# Shaping a minibinder for a zinc ribbon protein

The target is a C4-type zinc ribbon domain-containing protein from Gemmatimonadetes, possibly a single domain of it, and the binder is a helical protein of 94 residues. Nothing here is measured: every structure and every effect on binding is a computed prediction.

Target sequence: MDQQLELLLEIQDLRMQRRGLTDGTLTDLEAEVFDIKIEDAIRSLDEKVEQLAQKLTRGIRERYRRIADKAPRVVAPVINGICYGCFVAVSTARASEADRNLRVESCEYCGCFLYHVG

Starting design: MRLIDRVERFRAALRADEGEITARVARMLIWDFLGRLGSAIREATRESGGELSPEERDILREALRVVIDLHDRHGIDDPQLRREMAALERRLSQ

This is the structural model for those sequences.
């Protein structure tokens, strides 16, 4: 797997963890005790995401930030030739030439970075 | 596209991929699916004051069961994923 794509997947993982902390309203009843711990965890995740984003090449980092500002998902799976960020088929020529996960690719329709499943 | 359609399409795609995937790829798919479940719950409950219909609840529970099965089949050892799946399971059982 391409090293930049690995960074993007790690970033996506951390962003989903962060979202679990902010959207996990099931802990609201315990908020008084966990507020400081949750805030510290969010800050730690944000710092780690920023550290990883600095390891992206400039072009990929700029594309990442553009997507990340607008959506929680920046990397989308491709399954059976379909991008599951937008449900549009990826080009057959692109799928063949990309040496699955050996290059950083973006969906032509939604802009998400792609990782091929299977 | 309706909640049911999105969840069903992604669930069907996971089944088509029959477990020739690595645990790392499976973990990423699980996180993506959990995010879709969270978004679906927020959308479905936005106008109903936080309540899911019985039909919506059943569909989302079935989708979560597929995610848990994918997690278990690949032997993933990720405490945060377990916590998130358990939290969603509680939310969908209430």
């Amino acid at each position: 797997m391409d090293q930049q794509l690995e960074l993007l997947l790690e970033i996506q993982d951390l962003r989903m963890q962060r979202r679990g902390l902010t959207d996990g309203t099931l802990t609201d009843l315990e908020a008084e005790v966990f507020d400081i711990k949750i805030e510290d965890a969010i800050r730690s995740l944000d710092e780690k995401v920023e550290q990883l984003a600095q390891k992206l090449t400039r072009g990929i980092r700029e594309r990442y930030r553009r997507i990340a500002d607008k959506a929680p998902r920046v990397v989308a799976p491709v399954i059976n030739g379909i991008c599951y960020g937008c449900f549009v088929a990826v080009s057959t020529a692109r799928a063949s030439e990309a040496d699955r996960n050996l290059r950083v690719e973006s969906c032509e329709y939604c802009g998400c970075f792609l990782y091929h499943v299977g | 596209m309706r909640l049911i359609d999105r969840v069903e399409r992604f669930r069907a795609a996971l089944r088509a991929d029959e477990g020739e995937i690595t645990a790392r790829v499976a973990r990423m798919l699980i996180w993506d699916f959990l995010g879709r479940l969270g978004s679906a719950i927020r959308e479905a409950t936005r106008e109903s004051g936080g309540e899911l219909s019985p039909e919506e609840r059943d569909i989302l529970r079935e989708a979560l069961r597929v995610v848990i099965d994918l997690h278990d089949r690949h032997g993933i050892d990720d405490p945060q994923l377990r916590r998130e799946m358990a939290a969603l399971e509680r939310r969908l059982s209430q």

The starting design sits on the target with its first two helices. From helix 1, R9, F10, A13 and D17 meet a largely nonpolar patch formed by target P77, I79, Y84, F87 and V117. Helix 2 runs along a target helix, laying M28 against target L9 and W31 against target M16 and Q17. Binder R24, R27 and D32 form salt bridges with target E6, D13 and R73, respectively.

Each mutant is made from the working design, the best so far, and compared with it. Mutations always refer to the binder.

## 1. I21Q and R83F

I21, in the loop after helix 1, rests against target V117, while R83 in helix 4 has no regular partner. Predicted binding under I21Q and R83F is impaired.

The mutant has no reliable placement on the target. Glutamine may suit a valine neighbor less well than isoleucine does, but either mutation could be responsible. Neither is kept.

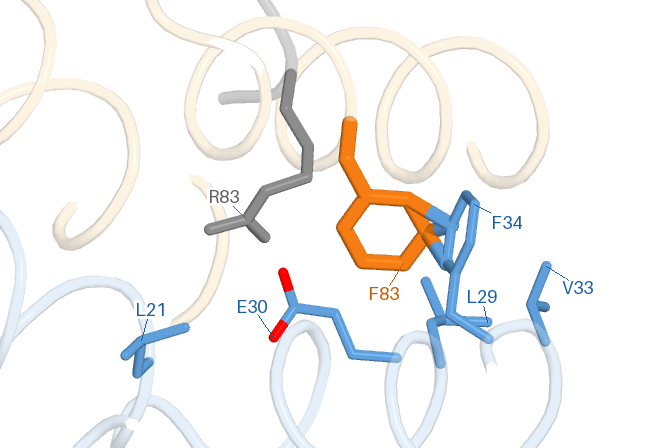
R83F near target L21, L29, E30, V33 and F34, with the old side chain in gray, the new one in orange and target residues in blue. In every panel, a dashed line is a polar contact in that particular model; the text counts only contacts that most of the models share.

## 2. D32N

D32 in helix 2 forms a salt bridge with target R73. My guess from the prediction is that D32N greatly weakens binding.

No dependable binding mode emerges. Asparagine keeps the size of aspartate but lacks its charge, so the charge probably matters, especially as binder R36 puts another positive group near target R73. D32 stays.

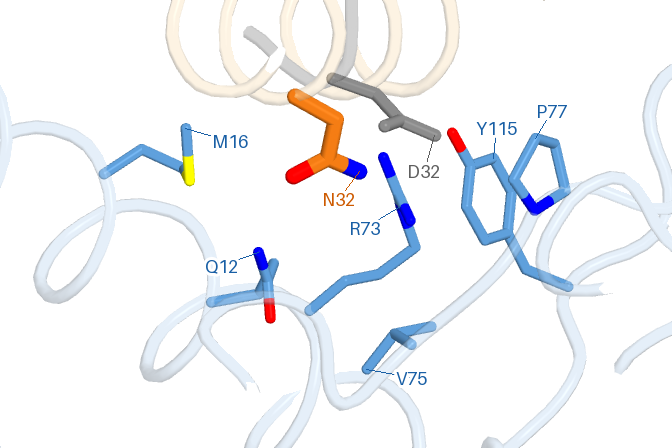
D32N, overlaid on the earlier design's pose, amid target Q12, M16, R73, V75, P77 and Y115.

## 3. R91Q

Here R91Q is examined, at a helix 4 position that makes no consistent contact with the target. Computed binding is sharply diminished by it.

Again the binder's placement is uncertain, and the contacts offer no explanation. R91 is retained.

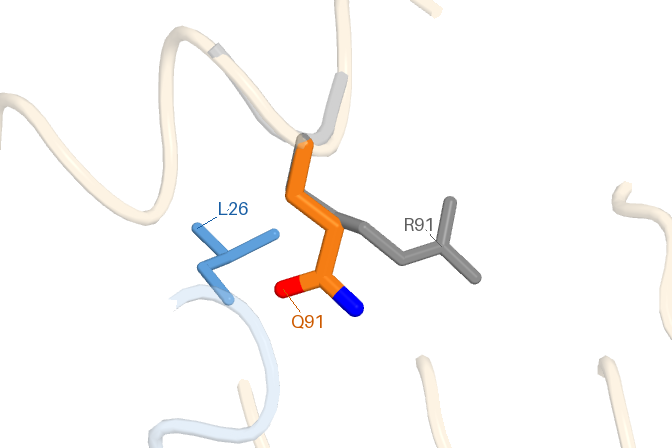
R91Q, overlaid on the earlier design's pose, near target L26.

## 4. R9Q and A13G

In helix 1, R9 leans on target F87, and A13 on target I79 and Y84. Introduce R9Q and A13G and what you get is little shift in predicted binding.

Q9 still meets target F87, and G13 makes a backbone hydrogen bond to target Y84. Binder D17 picks up target I79 and N80, and binder V25 reaches target P77. These gains may offset the lost methyl group of alanine. The working design is unchanged.

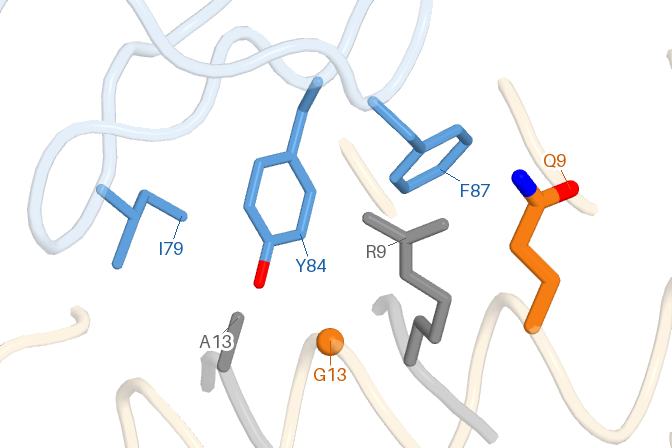
A13G and R9Q beside target I79, Y84 and F87.

## 5. G38S and E84Y

Neither G38 in helix 2 nor E84 in helix 4 engages the target steadily. A quick pass on G38S and E84Y: they seem to help predicted binding a great deal.

S38 now touches target D23, while the new binder Y84 lies against target G20 and D23 and hydrogen-bonds to the latter. The pose shifts, bringing binder F10 to target F87 and binder D17 to target I79 and N80, while binder I21 leaves target V117.

Replacing glutamate plausibly removes repulsion from target D23, and the tyrosine ring can cover the surface that a glycine leaves open. Serine may contribute too, and the credit cannot be divided. Both mutations enter the working design.

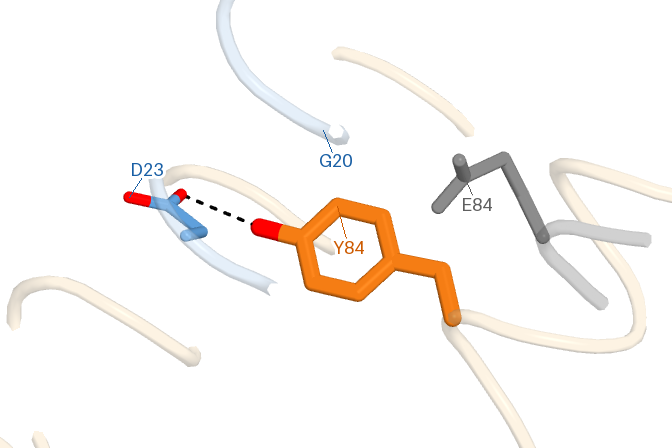
E84Y next to target G20 and D23.

## 6. W31Y

W31 in helix 2 now covers target M16, Q17 and G20. Versus the working design, W31Y is predicted to bind better.

Y31 keeps target M16 and Q17 but gives up G20, and binder A87 loses touch with target L29. Contacts alone do not account for the gain. Perhaps the smaller ring fits more comfortably now that binder Y84 also sits at target G20. W31Y is carried forward.

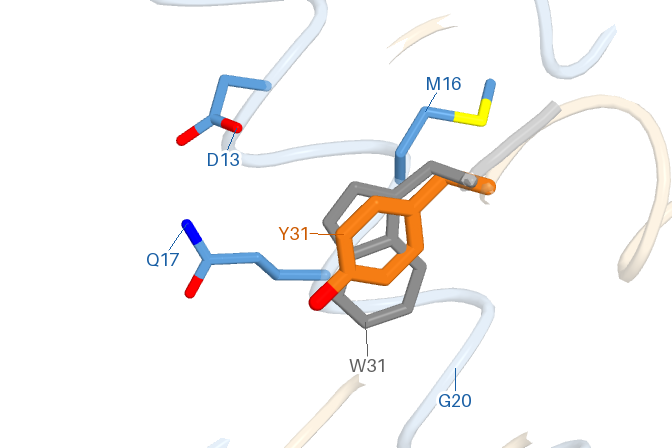
W31Y with target D13, M16, Q17 and G20.

## 7. R27S

R27 in helix 2 pairs with target D13 in a salt bridge. Modelled binding under R27S is impaired.

S27 finds no lasting partner, and binder S38 loses a hydrogen bond to target D23. Serine is short and uncharged, so the lost ion pair is the likely cause. R27 stays.

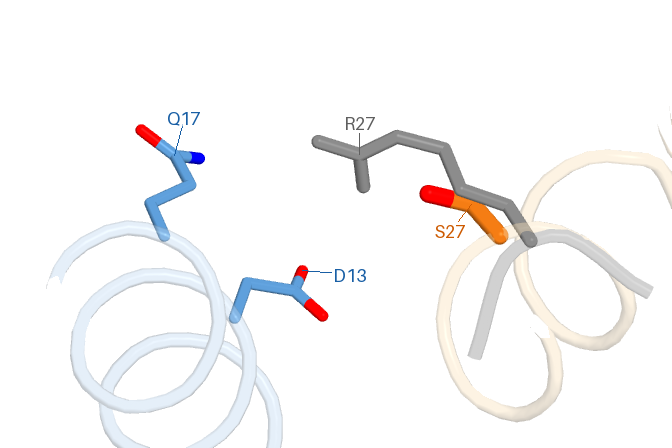
R27S facing target D13 and Q17.

## 8. F33H

F33 in helix 2 has no stable contact with the target at this stage. My guess, going by the model, is that F33H weakens binding severely.

H33 only grazes target F87, and binder D32 no longer nestles against target R73. The phenylalanine may support the binder's own core or hold helix 2 in place, jobs that a more polar ring would do poorly. The mutation is dropped.

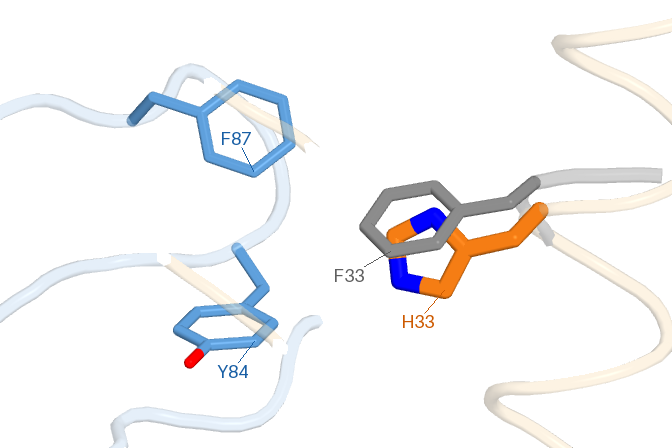
F33H near target Y84 and F87.

## 9. S38R and S39F

Here S38R and S39F are examined, both in helix 2, where S38 hydrogen-bonds to target D23 and S39 to target R19. Predicted binding is greatly diminished by the pair.

R38 forms a salt bridge with target D23, but F39 has no regular partner. Binder V25 gains target P77, while binder R9, M28 and G35 lose their respective contacts with target F87, P77 and R19. The added bulk may unseat the helix, and phenylalanine has no hydroxyl to offer an arginine. Both serines stay.

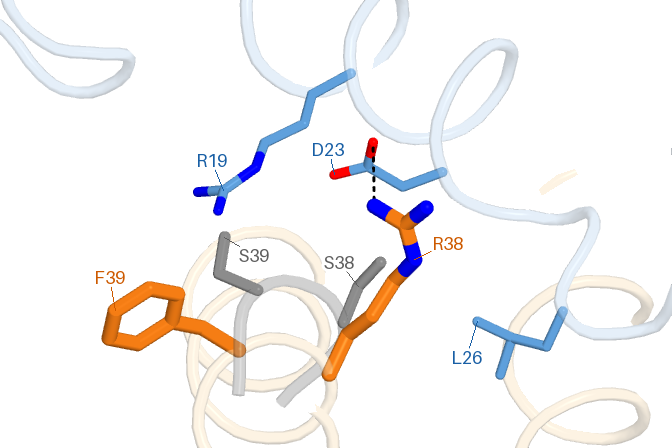
S38R and S39F beside target R19, D23 and L26.

## 10. L29F and G35N

In helix 2, L29 sits against target P77 and Y84, and the backbone of G35 hydrogen-bonds to target R19. Introduce L29F and G35N and what you get is a steep decline in computed binding.

F29 touches target R73 and P77 but leaves target Y84. N35 meets target R19 and hydrogen-bonds to the backbone of target M16 and G20. The pose shifts, and among other changes binder F10 loses target F87 and binder A13 its hydrogen bond to target Y84. Either larger side chain could be displacing the binder, and neither is kept.

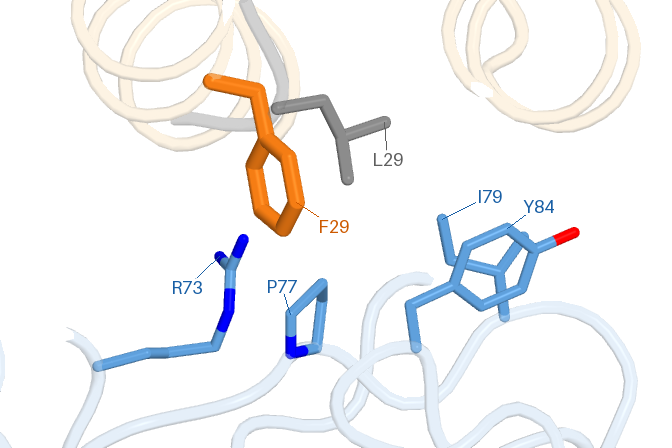
L29F among target R73, P77, I79 and Y84.

## 11. S38R

This mutant changes only S38, the hydrogen-bond partner of target D23. A quick pass on S38R: it seems to hurt predicted binding badly.

R38 makes a salt bridge with target D23 and a hydrogen bond to its backbone, and binder I21 regains target V117. However, binder R42 loses its own salt bridge to that aspartate. The new arginine apparently displaces an existing partner, and it could by itself explain the loss in mutant 9. S38 stays.

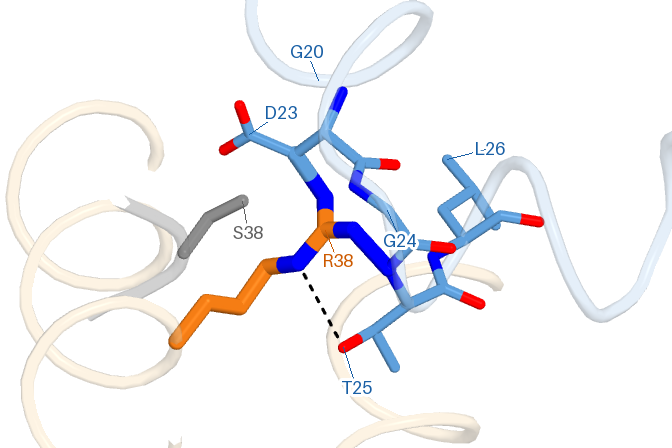
S38R with target G20, D23, G24, T25 and L26.

## 12. A13G, I76V and R91I

A13 fits against target Y84 and F87, with a backbone hydrogen bond to that tyrosine. I76, in a loop, has no consistent partner, and R91 just brushes target T27. Versus the working design, the mutant carrying A13G, I76V and R91I is predicted to bind far worse.

G13 scarcely reaches target Y84, V76 stays out of contact, and I91 skims target T25. Binder I21 recovers target V117, but binder R36 loses its hydrogen bond to the backbone of target Y84, and binder Q80 slips off target Q17.

A13G was tolerated alongside R9Q before the pose shifted, and R91 has already proved sensitive, so the blame is unclear. All three are discarded.

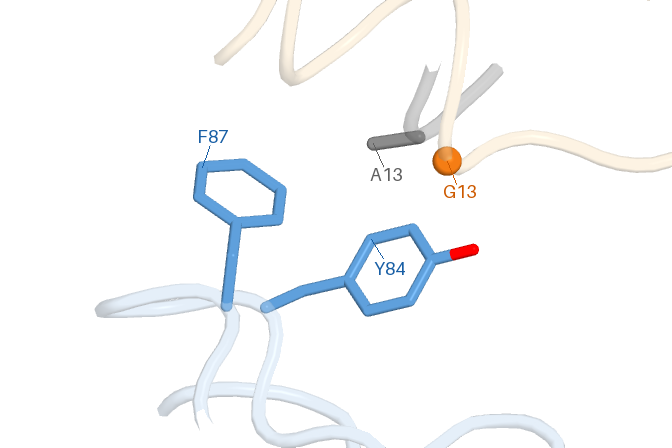
A13G beside target Y84 and F87.

## 13. R42V

R42 in helix 2 forms a salt bridge with target D23 but also lies near the positive target R19. Predicted binding under R42V is impaired.

V42 makes no sustained contact. Valine removes attraction and repulsion alike, and the outcome suggests that the attraction counts for more. R42 is retained.

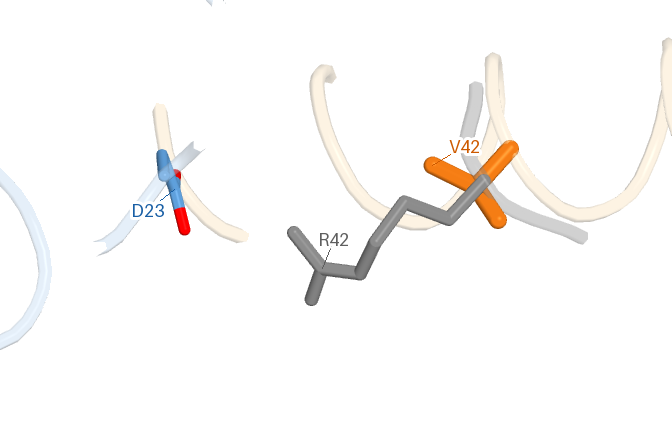
R42V near target D23.

## 14. G35W and Q80D

G35 offers its backbone to target R19. Q80 in helix 4 rests on target Q17 and L21 and hydrogen-bonds to the backbone of Q17. My guess from the computation is that G35W with Q80D strongly weakens binding.

W35 touches target R19, D23 and P72, and binder S38 gains a hydrogen bond to target T25, but D80 keeps only a faint contact with target L21. Aspartate is shorter than glutamine and cannot donate a hydrogen bond, while tryptophan may crowd a close approach. Either could explain the loss, and both are dropped.

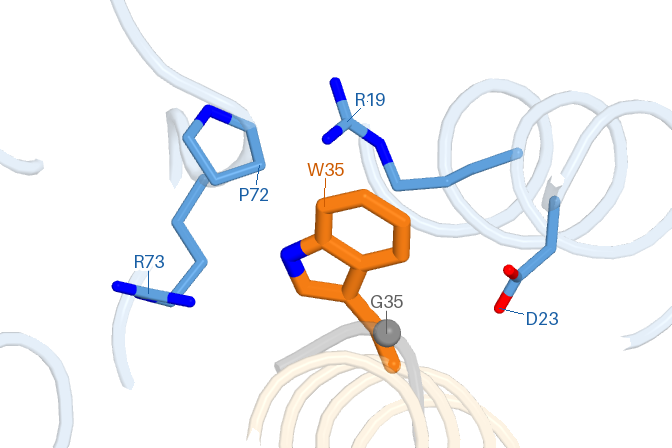
G35W amid target R19, D23, P72 and R73.

## 15. A16R, E20L and E56D

Here A16R and E20L in helix 1 are examined with E56D in helix 3, all at positions without a steady target partner. Modelled binding is enhanced by them.

R16 hydrogen-bonds to the backbone of target I79 and lies along target I82, and L20 settles against target I79. D56 remains out of contact, and binder R36 loses a contact with target F87. Extending helix 1's coverage of these isoleucines is the likeliest benefit, although no mutation is tested alone. All three join the working design.

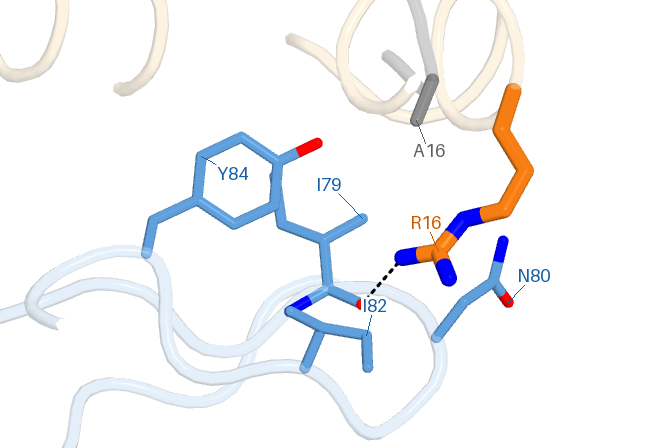
A16R with target I79, N80, I82 and Y84.

## 16. T45R

T45 in helix 2 does not regularly touch the target. Introduce T45R and what you get is essentially no shift in predicted binding.

R45 finds no partner either, probably because the position lies too far from the target. T45 stays.

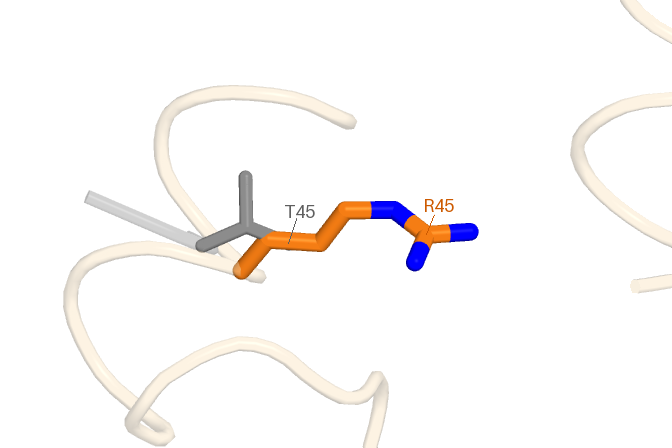
T45R, with no target residue close enough to be drawn.

## What this target wants

The best design overall is mutant 15, which carries A16R, E20L, W31Y, G38S, E56D and E84Y. Its interface is modelled with confidence, and it is predicted to bind far better than the starting design.

Final design: MRLIDRVERFRAALRRDEGLITARVARMLIYDFLGRLSSAIREATRESGGELSPEDRDILREALRVVIDLHDRHGIDDPQLRRYMAALERRLSQ

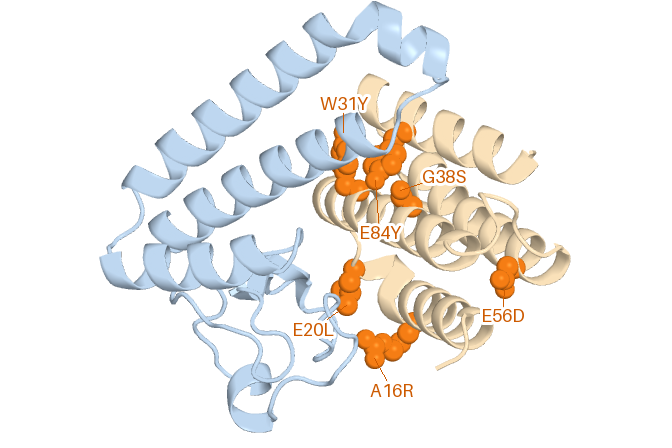
The whole final complex, with the target in pale blue, the binder in pale orange and side chains that differ from the start as orange spheres.

The predictions favor charged partners along helix 2: binder R27 for target D13, binder D32 for target R73 and binder R42 for target D23. They also favor tyrosine over tryptophan at binder position 31, against target M16 and Q17, and phenylalanine over histidine at position 33.

Around target R19, G20 and D23, the preferred arrangement has small residues at binder positions 35, 38 and 39, with binder Q80 and Y84 reaching in from helix 4. On the target's nonpolar patch, it combines the compact binder A13 and L29 at target Y84 with the longer binder R16 and L20 at target I79. Support for these choices comes mostly from mutations made in groups.

The predictions argue against removing the partners of target D13, D23 and R73, adding bulk where helix 2 passes target R19 and D23, or assuming that a residue with little contact, such as binder R91, is free to change. They also disfavor arginine at binder position 38, where the new salt bridge comes at the cost of one the design already has.